The target is a head-tail connector protein from Hymenobacter: MPLPITLADAKAQCRIPDRDTAEDALLQSYLVVAGAVFEKLSKRSFDATGDEALTAGELAIAGQWLLLMVAHLYDTRQPVITDVRAVSVEVPKTLDFLMDLIRVPSL

Its binding site is mostly helical, with both hydrophobic and polar side chains. The binder is a nanobody, and this starting sequence is the first lead: QVQLVESGGGLVQPGGSLRLSCAASRSISSANPLGWYRQAPGKERESVASHLRDGSTAYADSVKGRFTISRDNAKNTVYLQMNSLKPEDTAVYYCTTVYYSPSDQSWGQGTQVTVSS

This is the structural model for those sequences.
Amino acid sequence: MPLPITLADAKAQCRIPDRDTAEDALLQSYLVVAGAVFEKLSKRSFDATGDEALTAGELAIAGQWLLLMVAHLYDTRQPVITDVRAVSVEVPKTLDFLMDLIRVPSL
Amino acid sequence: QVQLVESGGGLVQPGGSLRLSCAASRSISSANPLGWYRQAPGKERESVASHLRDGSTAYADSVKGRFTISRDNAKNTVYLQMNSLKPEDTAVYYCTTVYYSPSDQSWGQGTQVTVSS
């Protein structure tokens, strides 16, 4: 499940120098959480193929969503999180702006 | 903190066009995303368009092909060109920016667009 952003992208968003590796493991865990939350909220999958796959434009939006989510987790110094329920309460409304452009509507 | 001021709204007949502007009080070159949302009376906010720093754009299905978002970094301004307007486009239109994280999100005060005969 490749995300459209890397650890290096996440560090740049948080304004952490590349050579500063002290928080790499924490940021990796934030990427995993952000990816899981994105897929739950959007009802889209990074693993989808064919007609269900995210388009290049949708991946660009999703990528920016992920970066802002990681920056949010980093700003609030969240512990390692693997349960999307714990994160969904804290998702900022700014992220809804991007999510709305790619979310599959429910009935 | 950045201040955003929308302008260019007004009353227009169906099929008409308007161009909205959003002037920012600081540089928008590092803002990502830049975008527009709208809210009609009694309805929830609806995302309309987004412009990412890499030049990527995205649009709601209801406006795709009719609306175009653009930016002018030299003027610190975001635009929304709205063509082939329909009554269902009637709403207050707001612009938004984010620079690094959701905590620095900014929203404008909005500009009214009314599409009616």
């Amino acid at each position: 499940m490749p995300l459209p952003i890397t650890l290096a992208d996440a560090k740049a968003q948080c304004r952490i120098p590349d050579r500063d590796t002290a928080e790499d493991a924490l940021l990796q865990s934030y990427l995993v959480v952000a990816g899981a939350v994105f897929e739950k909220l959007s009802k889209r999958s990074f693993d989808a193929t064919g007609d269900e796959a995210l388009t290049a434009g949708e991946l660009a939006i999703a990528g920016q969503w992920l970066l802002l989510m990681v920056a949010h987790l980093y700003d609030t110094r969240q512990p390692v999180i693997t349960d999307v329920r714990a994160v969904s309460v804290e998702v900022p409304k700014t992220l809804d702006f991007l999510m709305d452009l790619i979310r599959v509507p429910s009935l | 903190q950045v201040q955003l001021v929308e302008s260019g709204g007004g009353l227009v007949q169906p099929g008409g066009s308007l161009r909205l502007s959003c002037a920012a009080s600081r540089s928008i070159s590092s803002a990502n995303p830049l975008g527009w949302y709208r809210q009609a009376p009694g309805k929830e906010r609806e995302s309309v368009a987004s412009h990412l720093r890499d030049g990527s754009t995205a649009y709601a299905d209801s406006v795709k092909g009719r609306f175009t978002i653009s930016r002018d970094n030299a003027k610190n301004t975001v635009y929304l060109q709205m063509n082939s307007l329909k009554p269902e486009d009637t709403a207050v239109y707001y612009c938004t920016t984010v620079y690094y994280s959701p905590s620095d999100q900014s929203w404008g005060q909005g500009t009214q667009v009314t599409v009616s005969s």

Numbering is sequential along each chain, and all mutations are in the binder. Structures and binding outcomes alike are predictions, with nothing measured.

## Design 1

Problem: In CDR3, S101 touches target A71 and hydrogen-bonds to D75, while P102 rests against target L68, H72 and P92. With S101R and P102A, is predicted binding stronger or weaker?

Solution: Far weaker. No reliable binding pose emerges. Losing proline's rigid ring may unsettle the loop, though neither mutation is tested alone.

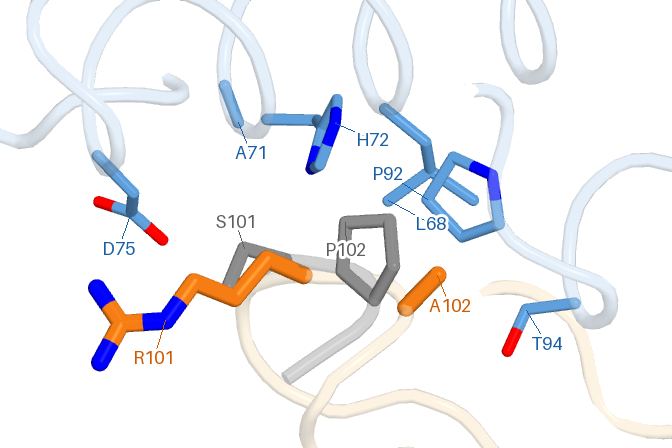
P102A and S101R overlaid on the earlier pose near target L68, H72 and D75, with old side chains gray, new ones orange and target residues blue. Throughout, dashed lines are the polar contacts of just the one model drawn; the discussion ignores those that don't recur across predictions.

## Design 2

Problem: V98 touches target L68, S101 meets target A71 and D75, and P102 meets target L68, H72 and P92. How do V98Y, S101K and P102I change predicted affinity?

Solution: They lower it sharply. The binder cannot be placed with confidence, perhaps because three larger side chains crowd this surface.

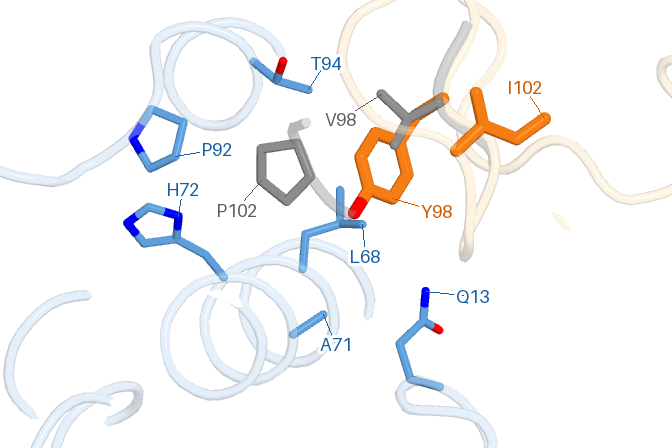
P102I and V98Y overlaid on the earlier pose near target L68, H72 and P92.

## Design 3

Problem: S50 in CDR2 touches target F97. In CDR3, S101 and Q105 hydrogen-bond to target D75 and T94, respectively. Evaluate S50V, S101R and Q105Y: better binder, worse binder, or equivalent?

Solution: A better predicted binder, which becomes the current lead. V50 reaches target I61, F97 and L101. R101 forms a salt bridge with target D75 and hydrogen-bonds to the backbone of Q13 and C14. Y105 touches target T94 without the old hydrogen bond. Hydrophobic burial and charge pairing may both contribute.

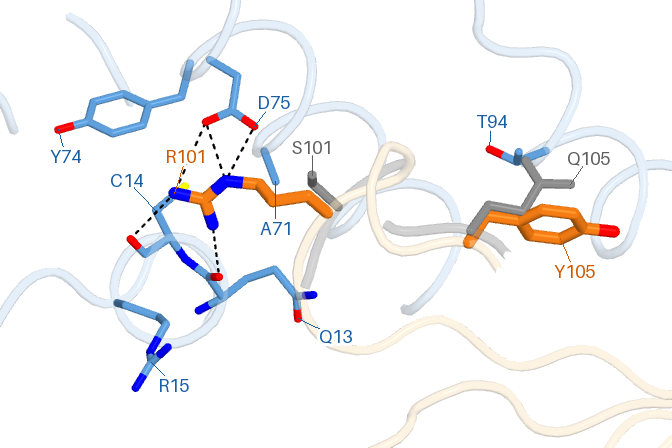
S101R and Q105Y with target Q13, C14, D75 and T94.

## Design 4

Problem: In CDR2, V50 touches target I61, F97 and L101, and L52 touches target A60, I61 and Q64. If built, would a variant with V50I and L52Q beat the current lead?

Solution: It is predicted to fall far short. I50 trades target I61 for L98, and Q52 keeps only target Q64. Polar glutamine probably suits this hydrophobic patch poorly.

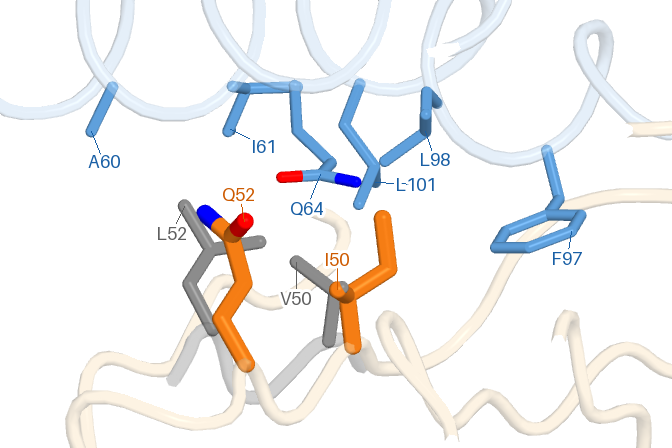
V50I and L52Q with target I61, Q64, F97 and L98.

## Design 5

Problem: In CDR3, Y99 grazes target Q13, while Y100 lies against target R15 and makes a backbone hydrogen bond to Q13. How do Y99W and Y100W alter recognition?

Solution: Predicted recognition is about unchanged, and neither mutation is kept. W99 makes no lasting contact, while W100 keeps tyrosine's interactions and also leans on target Q13. Larger rings seem to add little.

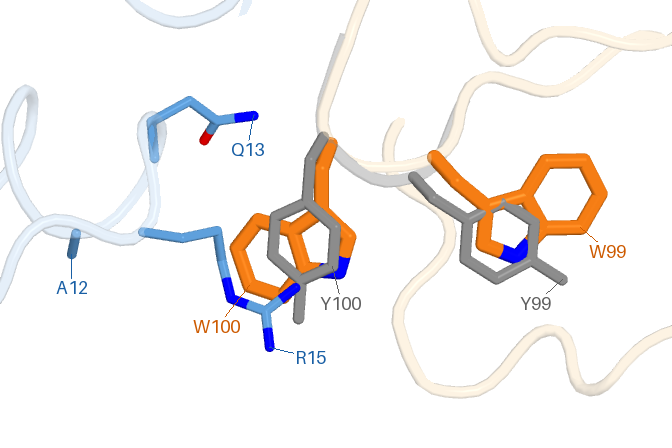
Y99W and Y100W with target A12, Q13 and R15.

## Design 6

Problem: In CDR2, S56 hardly reaches target A60, and A58 touches target I61. What are S56V and A58L likely to do to binding?

Solution: They are predicted to enhance it, and both join the current lead. V56 settles against target A60, and L58 spans target I61 and L101, probably burying more hydrophobic surface. P102 also gains a backbone hydrogen bond to target T94.

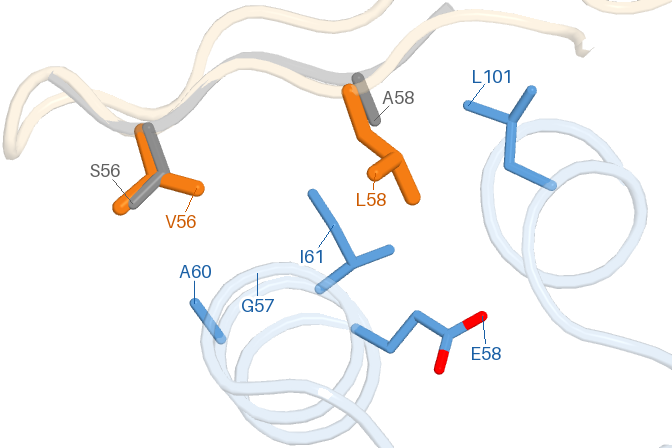
S56V and A58L with target A60, I61 and L101.

## Design 7

Problem: N32 in CDR1 makes backbone and side-chain hydrogen bonds to target Q64, and R101 engages target Q13, C14 and D75. With N32Y and R101G, is predicted binding stronger or weaker?

Solution: Much weaker. The complex has no dependable pose, possibly because two sets of polar contacts are disturbed at once.

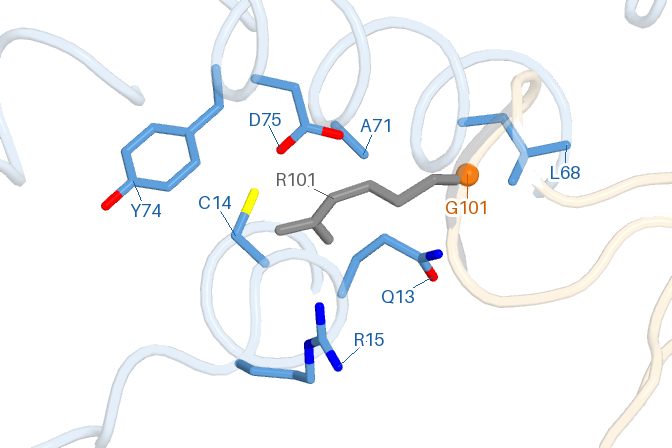
R101G with target Q13, C14 and D75.

## Design 8

Problem: N32 bonds to target Q64, T96 in CDR3 touches target F97, and R101 engages target Q13, C14 and D75. How do N32L, T96I and R101I change predicted affinity?

Solution: They lower it greatly. L32 makes no steady contact, I96 stays on target F97, and I101 moves to target L68, H72 and P92. Binder P33 also loses target F97 and L98. Leucine's side chain cannot hydrogen-bond, which may loosen CDR1.

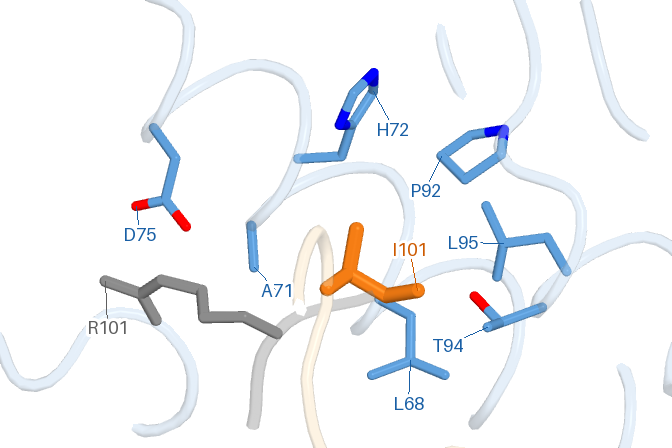
R101I with target L68, H72, D75 and P92.

## Design 9

Problem: N32 bonds to target Q64, and L58 covers target I61 and L101. Evaluate N32Y with L58S: better, worse, or equivalent?

Solution: A far worse predicted binder. The pose shifts, with Y32 merely brushing target L68 and S58 keeping only target I61. Lost hydrogen bonds and reduced hydrophobic cover are both plausible causes.

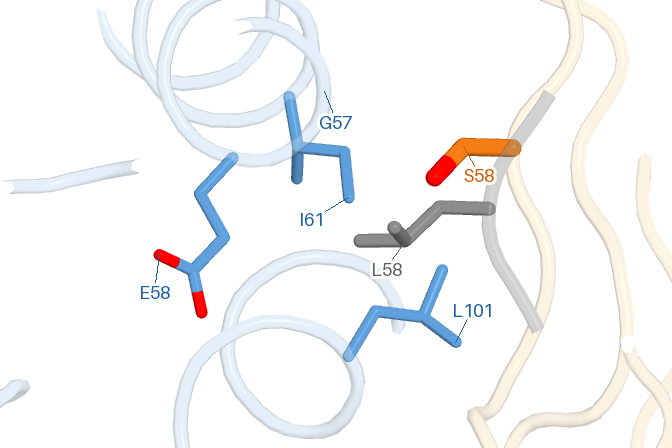
L58S with target I61 and L101.

## Design 10

Problem: L52 touches target A60, I61 and Q64, and Y100 meets target Q13 and R15. Would a variant carrying L52Y and Y100M outperform the current lead?

Solution: It is expected to bind far less well. No trustworthy pose is available to explain why, although tyrosine may be too bulky at 52.

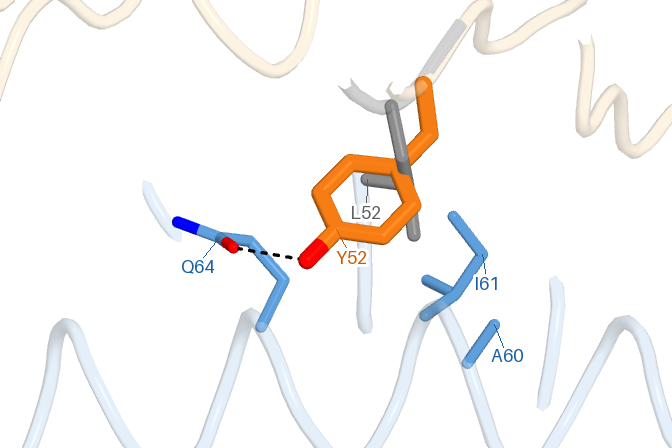
L52Y with target A60, I61 and Q64.

## Design 11

Problem: Y100 meets target Q13 and R15, and R101 engages target Q13, C14 and D75. How do Y100L and R101L alter recognition?

Solution: Modelled recognition stays about level, so the current lead stands. L100 preserves tyrosine's contacts. Binder L101 gives up arginine's polar bonds but lies against target A71 and D75, and P102 gains target L95. Packing may compensate for the salt bridge.

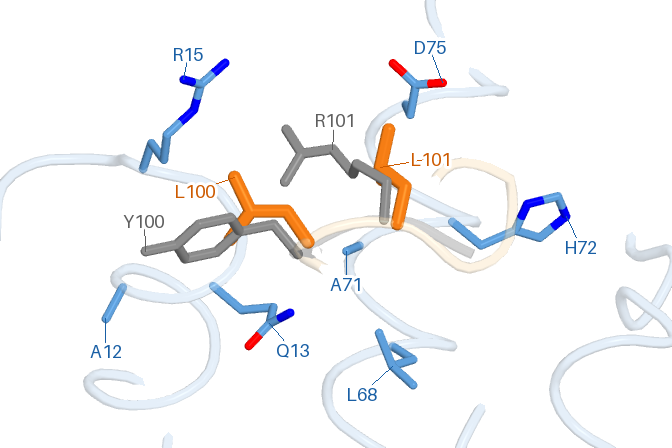
Y100L and R101L with target Q13, R15, A71 and D75.

## Design 12

Problem: P33 in CDR1 sits against target F97 and L98, and Y100 meets target Q13 and R15. What are P33G and Y100G likely to do to binding?

Solution: They are predicted to diminish it severely. G33 only skims target F97, G100 loses target R15, and N32 loses part of its hold on target Q64. Two glycines probably cost both packing and loop rigidity.

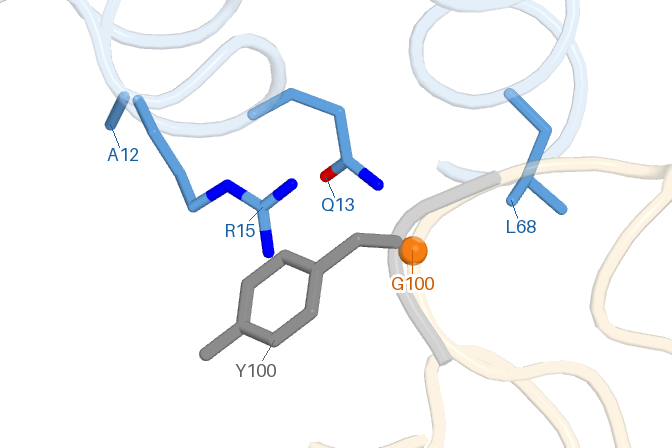
Y100G with target Q13 and R15.

## Design 13

Problem: L52 touches target A60, I61 and Q64, and Y100 meets target Q13 and R15. With L52S and Y100S, is predicted binding stronger or weaker?

Solution: Weaker. S52 scarcely reaches target I61, and S100 keeps only the backbone bond to target Q13. Serine seems too small to replace the lost packing.

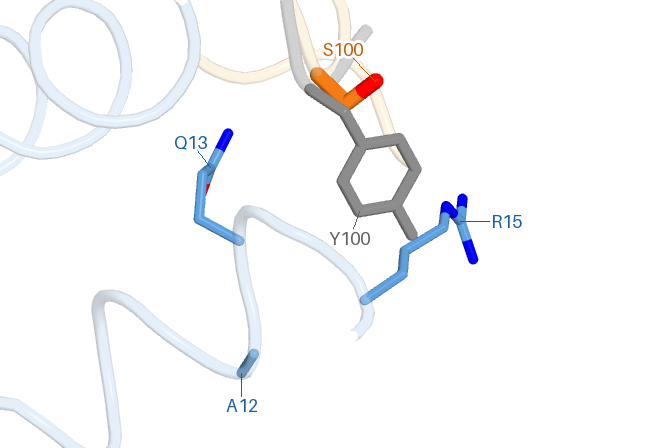
Y100S with target A12, Q13 and R15.

## Design 14

Problem: L34 in CDR1 grazes target F97, and V98 in CDR3 touches target L68. How do L34V and V98I change predicted affinity?

Solution: They raise it, and both enter the current lead. Each keeps the same partner, so their own contacts do not explain the gain. Elsewhere, L58 adds target E58 and P102 adds target L95, which may reflect a subtly adjusted fit.

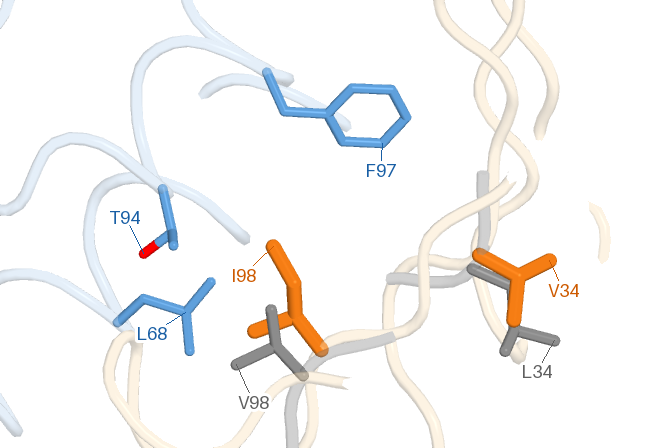
L34V and V98I with target L68, T94 and F97.

## Design 15

Problem: N32 bonds to target Q64, T96 touches target F97, and Y100 meets target Q13 and R15. Evaluate N32G, T96I and Y100P: better, worse, or equivalent?

Solution: A worse predicted binder. I96 retains target F97, but G32 loses target Q64 and P100 loses target R15. Either loss could contribute.

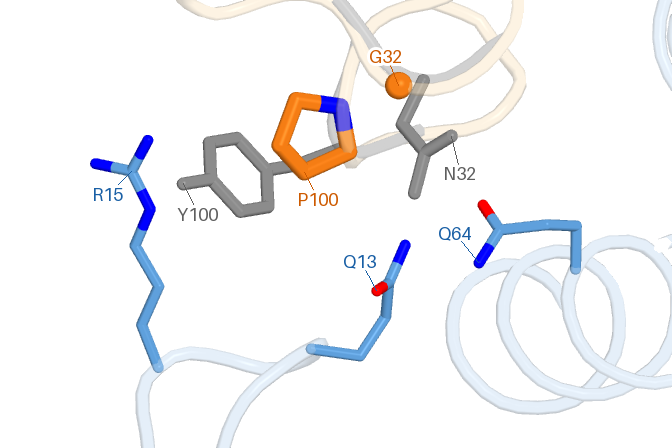
N32G and Y100P with target Q13, R15 and Q64.

## Design 16

Problem: In CDR2, L52 touches target A60, I61 and Q64, while Y59 brushes target L101. If built, would a variant with L52V and Y59L beat the current lead?

Solution: It is predicted to fall short. L59 remains peripheral, and V52 reaches only target I61, suggesting that valine is too short.

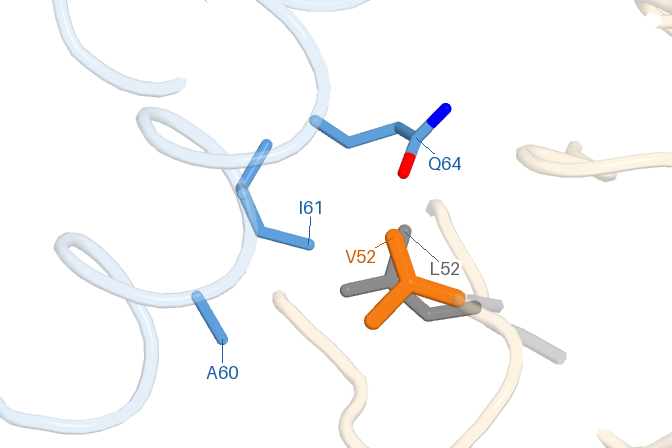
L52V with target A60, I61 and Q64.

## Design 17

Problem: N32 bonds to target Q64, and V50 nestles among target I61, F97, L98 and L101. How do N32Y and V50S alter recognition?

Solution: Predicted recognition worsens greatly. Y32 keeps only the backbone bond to target Q64, and S50 touches only target F97. The binder probably suffers from losing polar and hydrophobic contacts together.

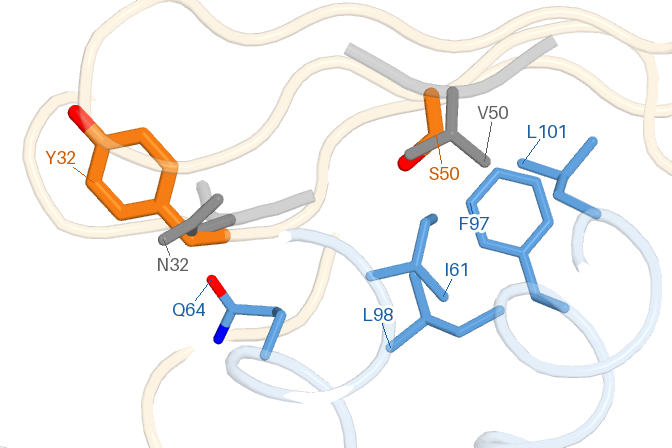
N32Y and V50S with target I61, Q64, F97, L98 and L101.

## What the predictions favor

Design 14 is the best overall, with a confidently modelled interface and far better predicted binding than the start. It carries L34V, S50V, S56V, A58L, V98I, S101R and Q105Y: QVQLVESGGGLVQPGGSLRLSCAASRSISSANPVGWYRQAPGKERESVAVHLRDGVTLYADSVKGRFTISRDNAKNTVYLQMNSLKPEDTAVYYCTTIYYRPSDYSWGQGTQVTVSS

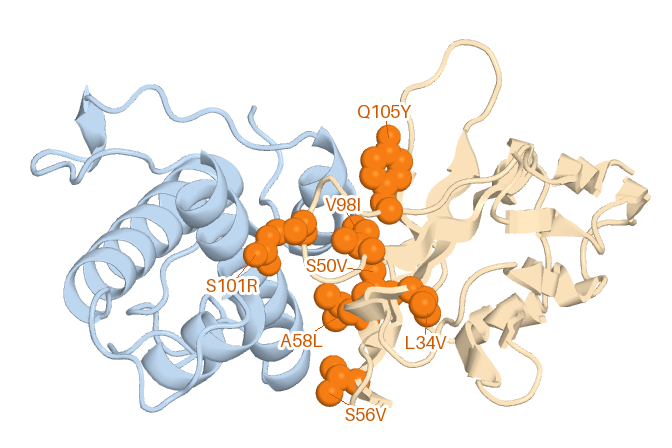
The final complex, with the target pale blue, the binder pale orange and side chains that differ from the start as orange spheres.

Because mutations come in groups, preferences at single positions are inferences. The predictions favor aliphatic side chains in CDR2, with V50, L52, V56 and L58 covering the target's hydrophobic patch of A60, I61, F97, L98 and L101. In CDR1, they favor N32 for hydrogen bonding to target Q64, and P33 against target F97 and L98.

In CDR3, they favor I98 and P102 around target L68. R101 pairs with target D75, although leucines at binder positions 100 and 101 together do about as well. Position 100 accepts tyrosine, tryptophan or leucine, each large enough to reach target R15.

The changes to avoid are replacing binder N32, P33 or P102, putting serine at 50 or 58, shrinking position 100 until it loses target R15, and exchanging L52 for a shorter, polar or aromatic side chain.